# Minibinder variants against an H-type lectin domain-containing protein

The target is an H-type lectin domain-containing protein from Alphaproteobacteria.

Target sequence: MCGFRAMKLFSSHPVAIQQGDEAMFSDFENGGDMWTGSGSRERRKPVLFEQTFRSTPVVMVTISLWDVDTSAAVRAEVKAENVTPEGFELVFRTWADTRVARLRLGWTAIGDMRNEDDWDVI

Starting binder sequence: NNLLPSVTQIIKIKISDSILGLDEFTTYETQYVKVNGKEIEIEYEFKFKKIAPKHFLVYLKKKIIKIRN

Predicted structure:
């Protein structure tokens, strides 16, 4: 049959938000280099989503807790890297004479989800 | 897919001498993102608490996600 009617298909997939909060390090108790060292320093932590997104989500990262020495400037770079529908990597960087005793990063992932899909069967 | 890539955030905080005299204070930040035509706003409330003469504990007190069409 001819007659595909011109119709703009809307996505039927919901936009979903997943979020979490991760301990990145606690270097005060262990004398780790975020507390005792200097220069460029980095920590990374992989995160897997509990529910795989349909496509690559947007991931927003913030510092949710940190304990810092205030005798130097407080310096941080935080971001998500290697973002896929299945997960991403949290990244924290500091530099120069900044001293961080401990850190938690919070994250919010926003993207298309599969329909909760046993409704498709219903 | 119309989703934006991940966002890089660089935080540089300089604590002034007048703030160092406070036992605690609060700051607010806002992040914006657009996903599938929806504007999403994430509002943060951070608490700063002096836990020793030269030590501040900073923690996220509140996060609010607003979705607009």
């Amino acid at each position: 049959m001819c007659g595909f009617r011109a119709m703009k298909l809307f996505s039927s997939h919901p936009v979903a938000i997943q979020q979490g909060d991760e301990a990145m390090f606690s270097d005060f108790e262990n004398g780790g280099d975020m507390w005792t060292g200097s220069g460029s320093r980095e920590r990374r932590k992989p995160v897997l989503f509990e529910q795989t997104f349909r496509s690559t989500p947007v991931v927003m990262v913030t510092i949710s807790l940190w304990d810092v020495d205030t005798s130097a400037a407080v310096r941080a770079e935080v971001k998500a890297e290697n973002v896929t529908p299945e997960g991403f990597e949290l990244v924290f960087r500091t530099w120069a004479d900044t001293r961080v005793a401990r850190l938690r990063l919070g994250w919010t992932a926003i993207g298309d989800m599969r329909n909760e899909d046993d409704w498709d069967v219903i | 897919n119309n989703l934006l890539p991940s966002v890089t955030q660089i935080i540089k905080i300089k604590i002034s001498d007048s703030i160092l005299g406070l036992d605690e204070f609060t700051t607010y930040e806002t992040q914006y993102v657009k996903v599938n035509g929806k504007e999403i706003e994430i509002e943060y409330e951070f608490k700063f608490k002096k836990i020793a003469p030269k030590h501040f504990l900073v923690y996220l007190k509140k996060k609010i996600i607003k979705i607009r069409n």

All structures and binding changes are computed by a model that scores predicted interfaces, and none is measured.

## I42T

The first variant puts threonine in place of binder Ile42, which rests against target Met60 and Thr108 from strand 3. The edit is predicted to weaken binding greatly, and the model cannot place the binder reliably. Threonine is probably too small and polar to cover this patch.

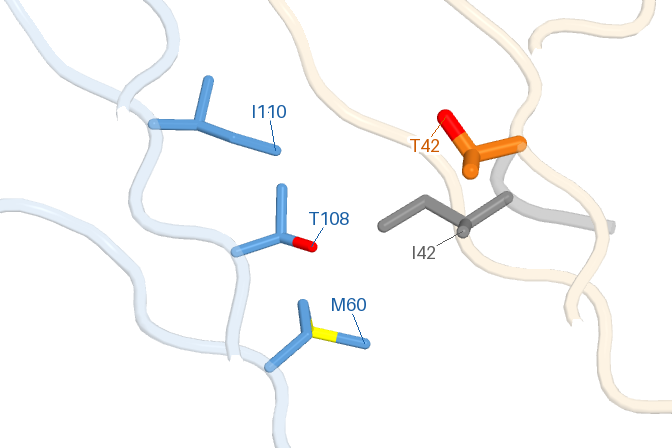
I42T near target Met60, Thr108 and Ile110, with the old side chain in gray, the new one in orange and target residues in blue. Here and below, any dashes link polar atoms that lie close in one sampled model; a bond that most other predictions lack is treated as absent in the text.

## N36L

Binder Asn36, a loop residue touching target Val15, becomes leucine. The variant is far inferior to the starting design by the score. No dependable complex emerges, but the loop may need asparagine's polar amide or its ease in forming turns.

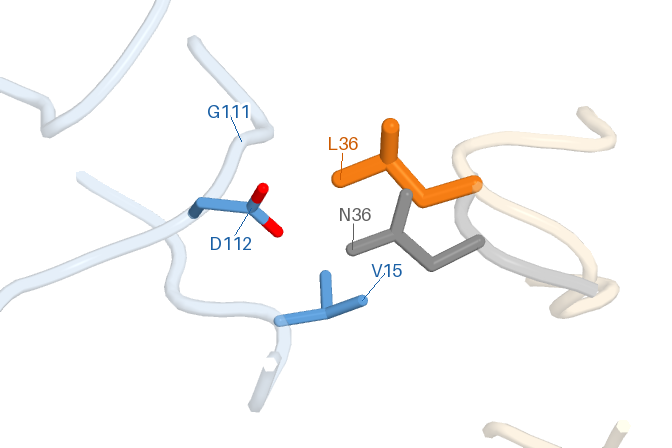
N36L beside target Val15, Gly111 and Asp112.

## I13V

This edit shortens binder Ile13, which contacts target Trp66 from strand 1. Predicted binding is about the same, and the starting design is kept. The valine shows a backbone hydrogen bond with target Val74 instead of the Trp66 contact, suggesting that isoleucine's extra carbon contributes little.

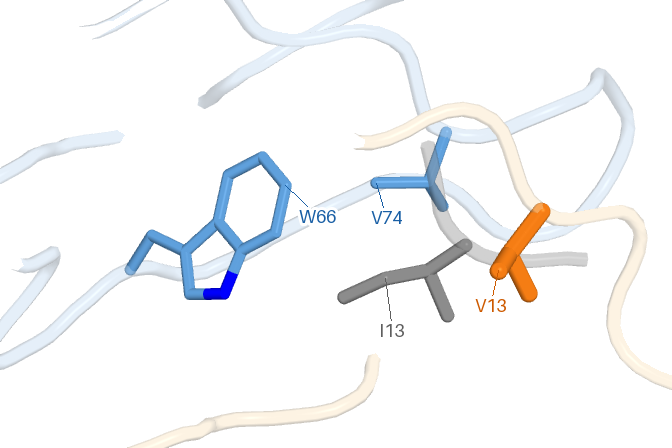
I13V with target Trp66 and Val74.

## I42Y

Tyrosine replaces binder Ile42 against target Met60 and Thr108. The variant is far inferior by the score and has no reliable bound arrangement. Taken with I42T, this suggests a site suited to a medium-sized aliphatic side chain, with little room for a ring.

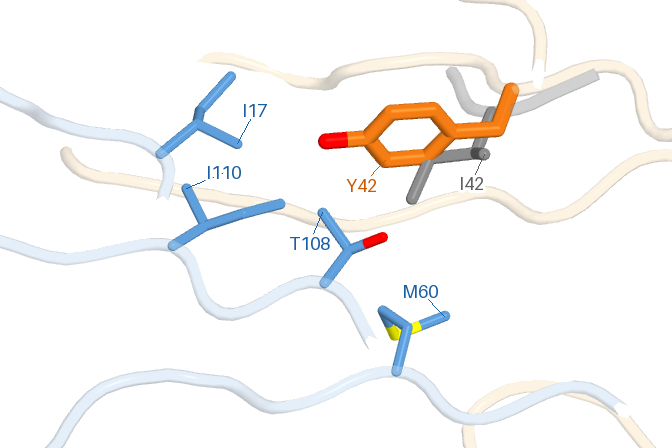
I42Y among target Ile17, Met60, Thr108 and Ile110.

## H55R

Binder His55, on strand 4, lies against target Trp35 and hydrogen-bonds to target Asp67. Changing it to arginine is predicted to strengthen binding greatly, and this variant becomes the best design so far. Arginine keeps the Trp35 contact, reaches target Phe28 and forms a salt bridge with Asp67. Its flat, positively charged guanidinium group probably suits a site where aromatic rings adjoin an acid.

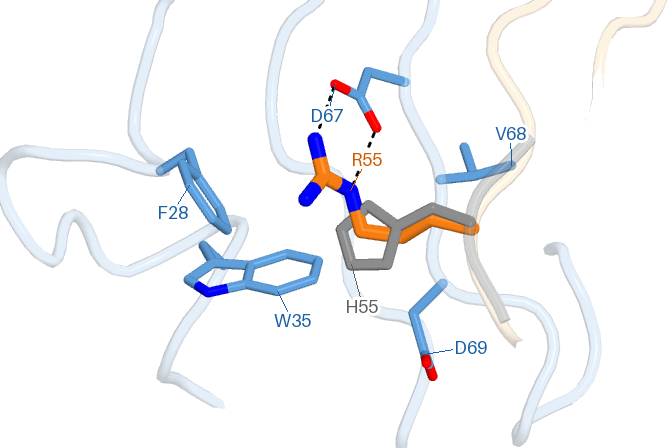
H55R with target Phe28, Trp35 and Asp67.

## I10M

On strand 1, binder Ile10 touches target Glu77 and is exchanged for methionine. The variant is level with the best design so far by the score and is set aside. Methionine retains Glu77 and also reaches target Trp95, but the cost of ordering a flexible side chain may offset that gain.

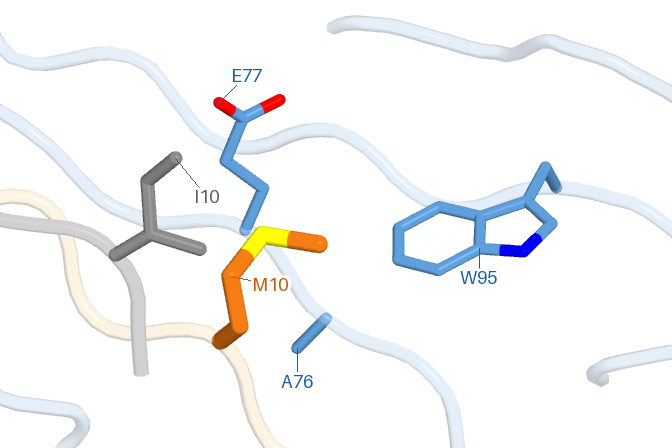
I10M near target Ala76, Glu77 and Trp95.

## S6Q

Glutamine replaces binder Ser6, a loop residue with no consistent target contact in the best design so far. Predicted binding is essentially unchanged, so serine stays. Glutamine only grazes target Ala80, probably too lightly to matter, while binder Val33 gains contact with target Met60.

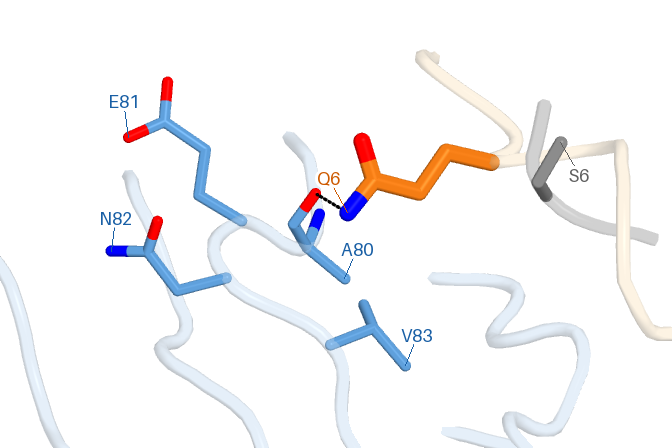
S6Q alongside target Ala80, Glu81, Asn82 and Val83.

## Y59E

Binder Tyr59, which meets target Leu65 from strand 4, becomes glutamate. The two designs are comparable by the score, and the edit is not kept. Glutamate still touches Leu65, and binder Val33 again picks up target Met60. The aromatic ring appears dispensable here.

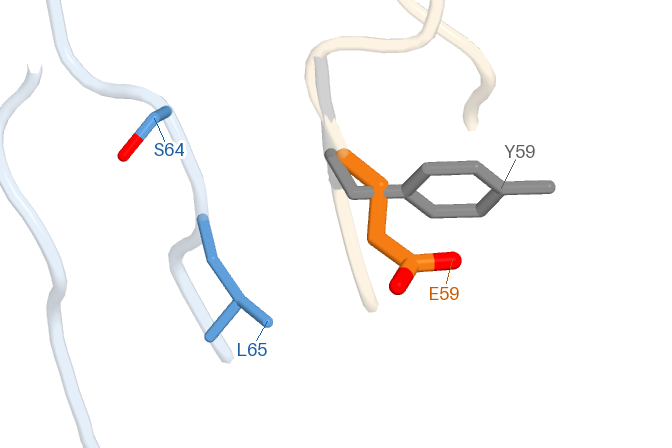
Y59E next to target Ser64 and Leu65.

## I13V+L60K

Binder Ile13, now in faint contact with target Val74, becomes valine. Binder Leu60, which sits against target Ser64 and shares a backbone hydrogen bond with it, becomes lysine. The pair is predicted to weaken binding sharply, leaving the binder's placement uncertain. Because I13V alone is neutral in the starting design, lysine is the likelier cause, perhaps because its long, charged side chain fits poorly where the strands pair.

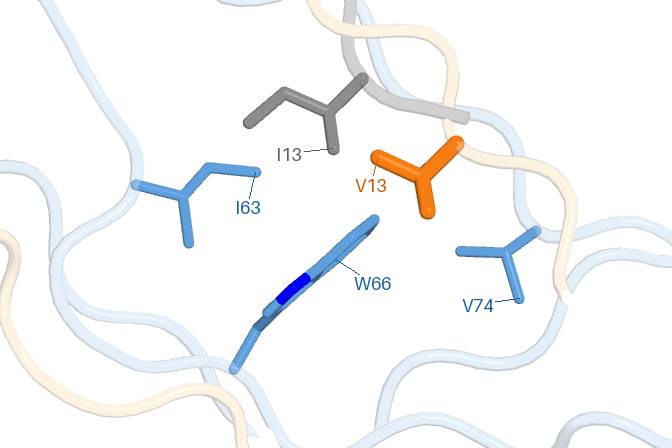
I13V with target Ile63, Trp66 and Val74.

## P5I

Isoleucine replaces binder Pro5, a loop residue that brushes target Thr56, Pro57 and Val58. Predicted binding hardly moves, and proline is retained. Isoleucine skims target Thr56, Pro57, Val59 and Val83, while binder Ile10 loses target Glu77. Such light contacts suggest that this loop position bears little of the interface.

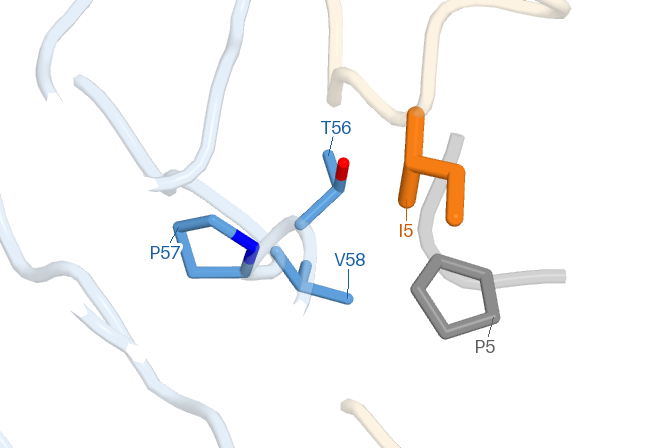
P5I near target Thr56, Pro57 and Val58.

## P5A+V7L

This variant changes the same binder Pro5 to alanine and enlarges binder Val7, which lightly meets target Val58 and Val59, to leucine. It is on a par with the best design so far by the score, and neither edit is adopted. Alanine just reaches Val58, and leucine settles against target Met60. The loop seems tolerant, although opposing effects could cancel.

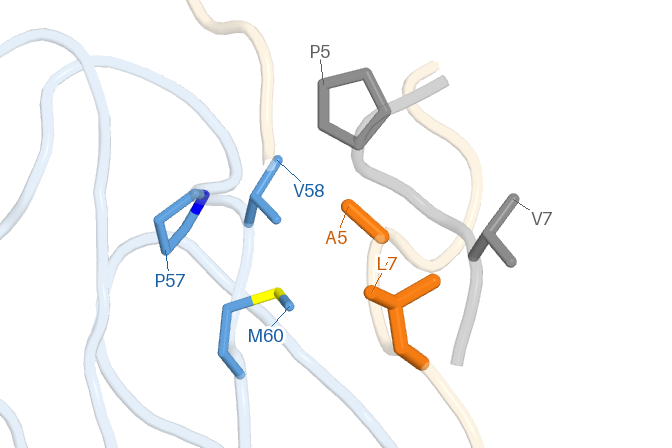
P5A+V7L with target Pro57, Val58 and Met60.

## Y44A

Binder Tyr44, lying against target Thr62 from strand 3, is cut back to alanine. The edit is predicted to weaken binding greatly, and no trustworthy complex is obtained. Removing the ring probably leaves a gap over Thr62 and may also loosen the binder's own fold.

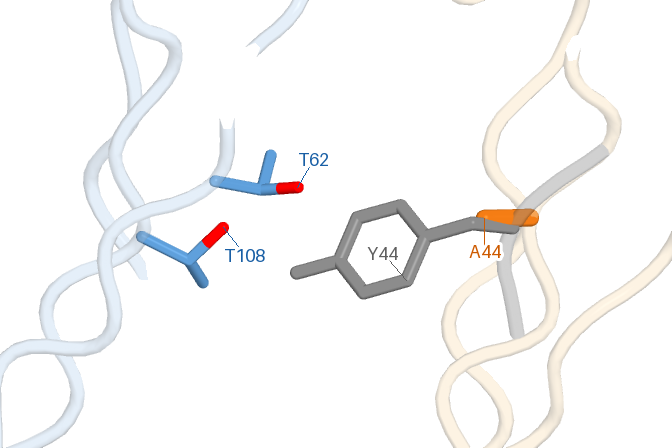
Y44A beside target Thr62 and Thr108.

## L20V+R55K

Valine replaces binder Leu20, a helix residue grazing target Thr70, and lysine replaces binder Arg55, which engages target Phe28, Trp35 and Asp67. By the score, the variant is far inferior, and its bound position is unresolved. Lysine keeps the charge but lacks arginine's flat end group, a plausible cause that cannot be separated from L20V here.

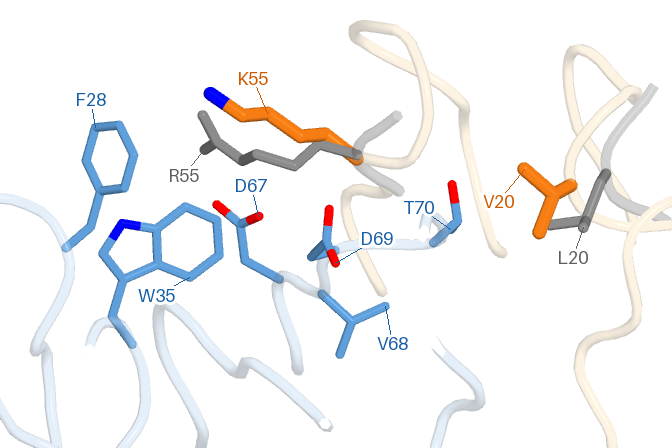
L20V+R55K with target Phe28, Trp35, Asp67 and Thr70.

## F48W

Binder Phe48, on strand 3, has no persistent contact with the target and is enlarged to tryptophan. The variant is superior by the score and becomes the best design so far, carrying H55R+F48W. Tryptophan makes no lasting target contact either. Elsewhere, binder Pro5 and Val33 gain target Pro57 and Met60, respectively, and binder Ile10 loses target Glu77. The contacts do not clearly explain the result, which may arise within the binder's fold.

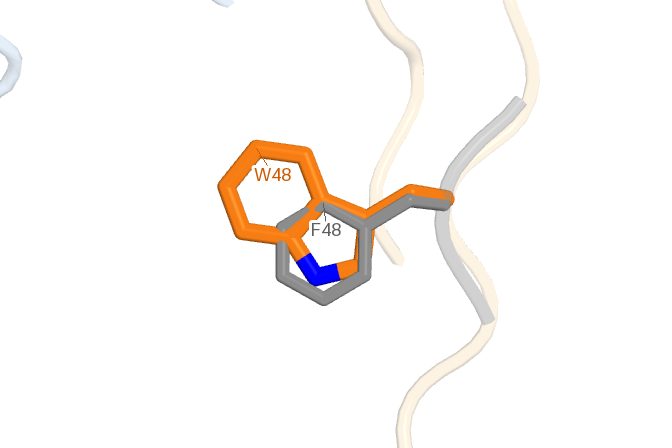
F48W, with no target residue close enough to be drawn.

## V33Y+R55N

Binder Val33, touching target Val58 and Met60 from strand 2, becomes tyrosine, while binder Arg55, at target Phe28, Trp35 and Asp67, becomes asparagine. Together the edits are predicted to weaken binding greatly. Tyrosine keeps valine's partners, but asparagine holds only a hydrogen bond to Asp67. Binder Val35, Lys38 and Leu57 also lose contacts. Loss of the salt bridge and aromatic contacts is a likely cause, though tyrosine's bulk may contribute.

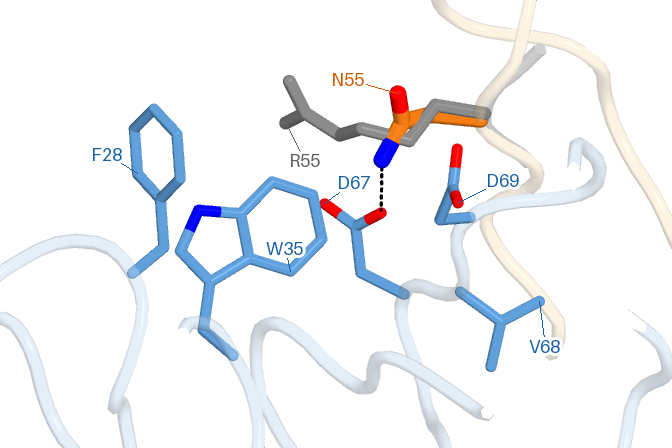
R55N near target Phe28, Trp35 and Asp67.

## S6D+K54H

Aspartate replaces binder Ser6, which now touches target Ala80 and hydrogen-bonds to its backbone. Histidine replaces binder Lys54, a loop residue that contacts target Ser71 and bonds through its backbone to target Thr70. Predicted binding is similar, and the pair is not kept. Histidine preserves lysine's contacts, probably because they depend mostly on the backbone. Binder Asp6 and Pro5 lose their hold on the target, while binder Asn36 regains target Val15.

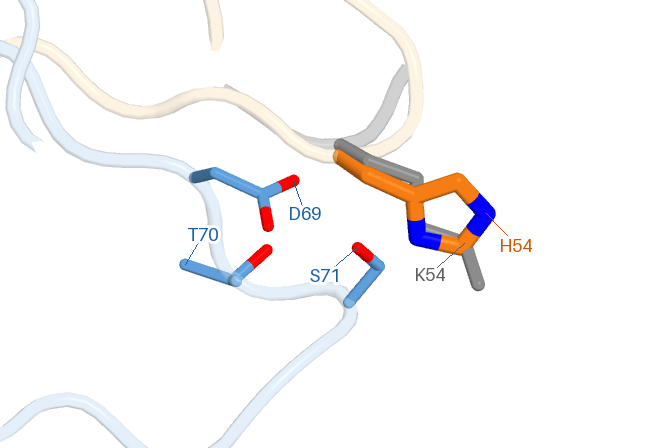
K54H beside target Asp69, Thr70 and Ser71.

## I15F+V58M

Binder Ile15, a loop residue just reaching target Thr70, becomes phenylalanine. Binder Val58, on strand 4, which lies against target Trp66 and pairs with its backbone, becomes methionine. The variant is predicted to strengthen binding, and both edits join the best design so far.

Phenylalanine contacts target Val68, Thr70 and Val74, while methionine keeps the Trp66 interactions and adds target Ile63. Binder Ile11 gains target Trp66 and binder Asn36 gains target Val15, although binder Pro5 loses its contacts. The larger side chains probably cover this mostly nonpolar surface more fully, but neither can be credited alone.

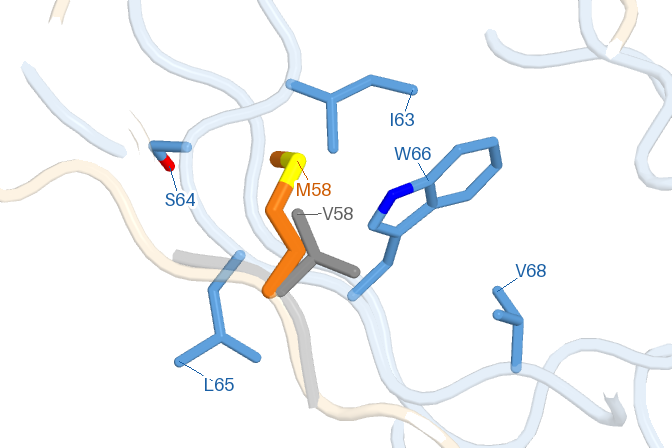
V58M among target Ile63, Trp66 and Val68.

## S6T+R55K

Threonine replaces binder Ser6, now only brushing target Ala80, and lysine replaces binder Arg55 at target Phe28, Trp35 and Asp67. The variant is far inferior by the score. The binder shifts, bringing lysine against target Ser11 and threonine near target Gln19, Gly20 and Glu22. Binder Ile11 loses target Trp66, and binder Phe15 loses target Val68 and Thr70. Other edits at binder position 6 are tolerated, so the loss of arginine is the likelier cause.

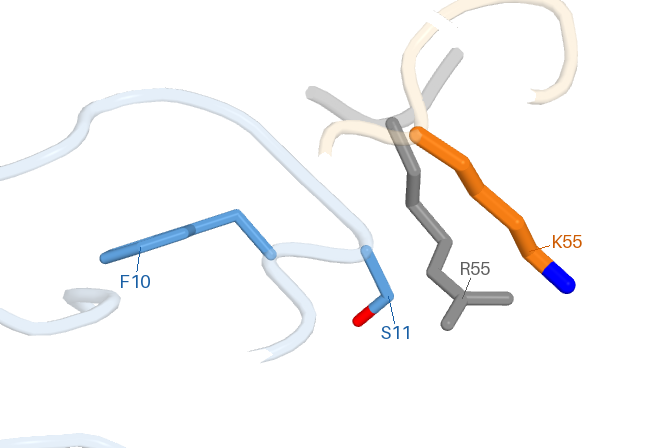
R55K with target Phe10 and Ser11.

## L60S

Binder Leu60, which touches target Ser64 and pairs with its backbone, is changed to serine. Predicted binding stays about the same, and leucine is retained. Serine preserves both interactions, and binder Glu29 gains a hydrogen bond to target Thr62. This position seems to depend more on backbone pairing than on nonpolar bulk.

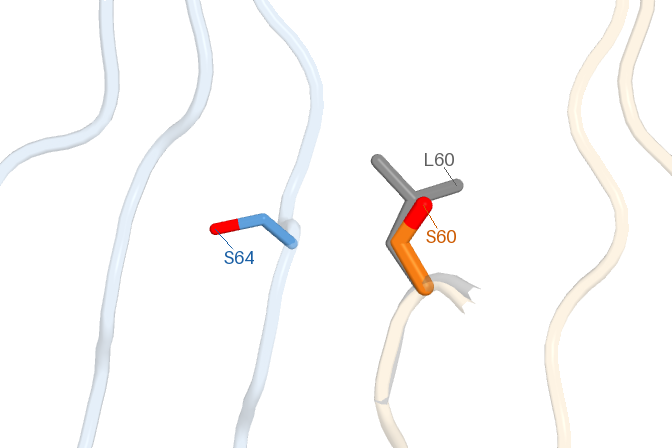
L60S next to target Ser64.

## H55R+F48W+I15F+V58M

The best design overall carries H55R+F48W+I15F+V58M. It is far superior to the starting design by the score, and its interface is predicted with confidence.

Final binder sequence: NNLLPSVTQIIKIKFSDSILGLDEFTTYETQYVKVNGKEIEIEYEFKWKKIAPKRFLMYLKKKIIKIRN

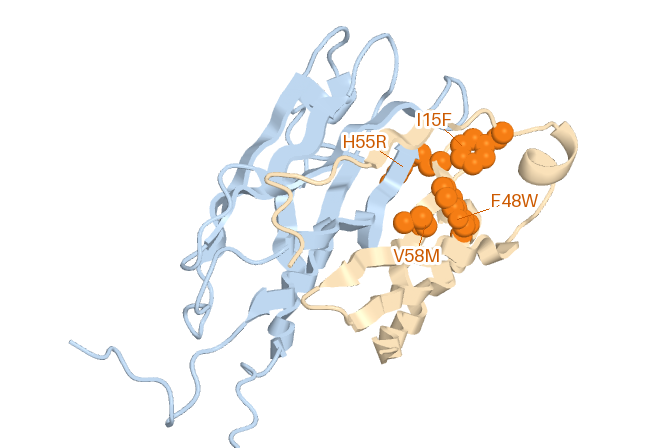
The final complex, with the target in pale blue, the binder in pale orange and side chains that differ from the start as orange spheres.

## What the predictions favor

The predictions favor a binder that pairs its backbone with the target's strands. Binder strand 4 runs along target Ser64, Trp66 and Val68, and binder strand 1 along target Val74, Ala76 and Val78. The clearest side-chain preference is for arginine at binder position 55, meeting target Asp67, Phe28 and Trp35. Histidine there is far inferior by the score, as is every variant with lysine or asparagine, although each of those carries a second edit.

Nonpolar coverage appears to support this pairing. The model prefers binder Ile42 over target Met60 and Thr108, and binder Tyr44 over target Thr62. It also favors binder Phe15 and Met58 together, against the surface formed by target Ile63, Trp66, Val68 and Val74. Binder Trp48 is preferred too, apparently for indirect reasons.

On the binder, the predictions argue against threonine or tyrosine at position 42, alanine at 44, leucine in place of Asn36, and probably lysine at 60. Binder positions 5, 6, 7, 10, 13, 54 and 59 each accept substitution with little predicted change, so they offer the most freedom as long as the backbone pairing, Arg55 and the nonpolar contacts are preserved.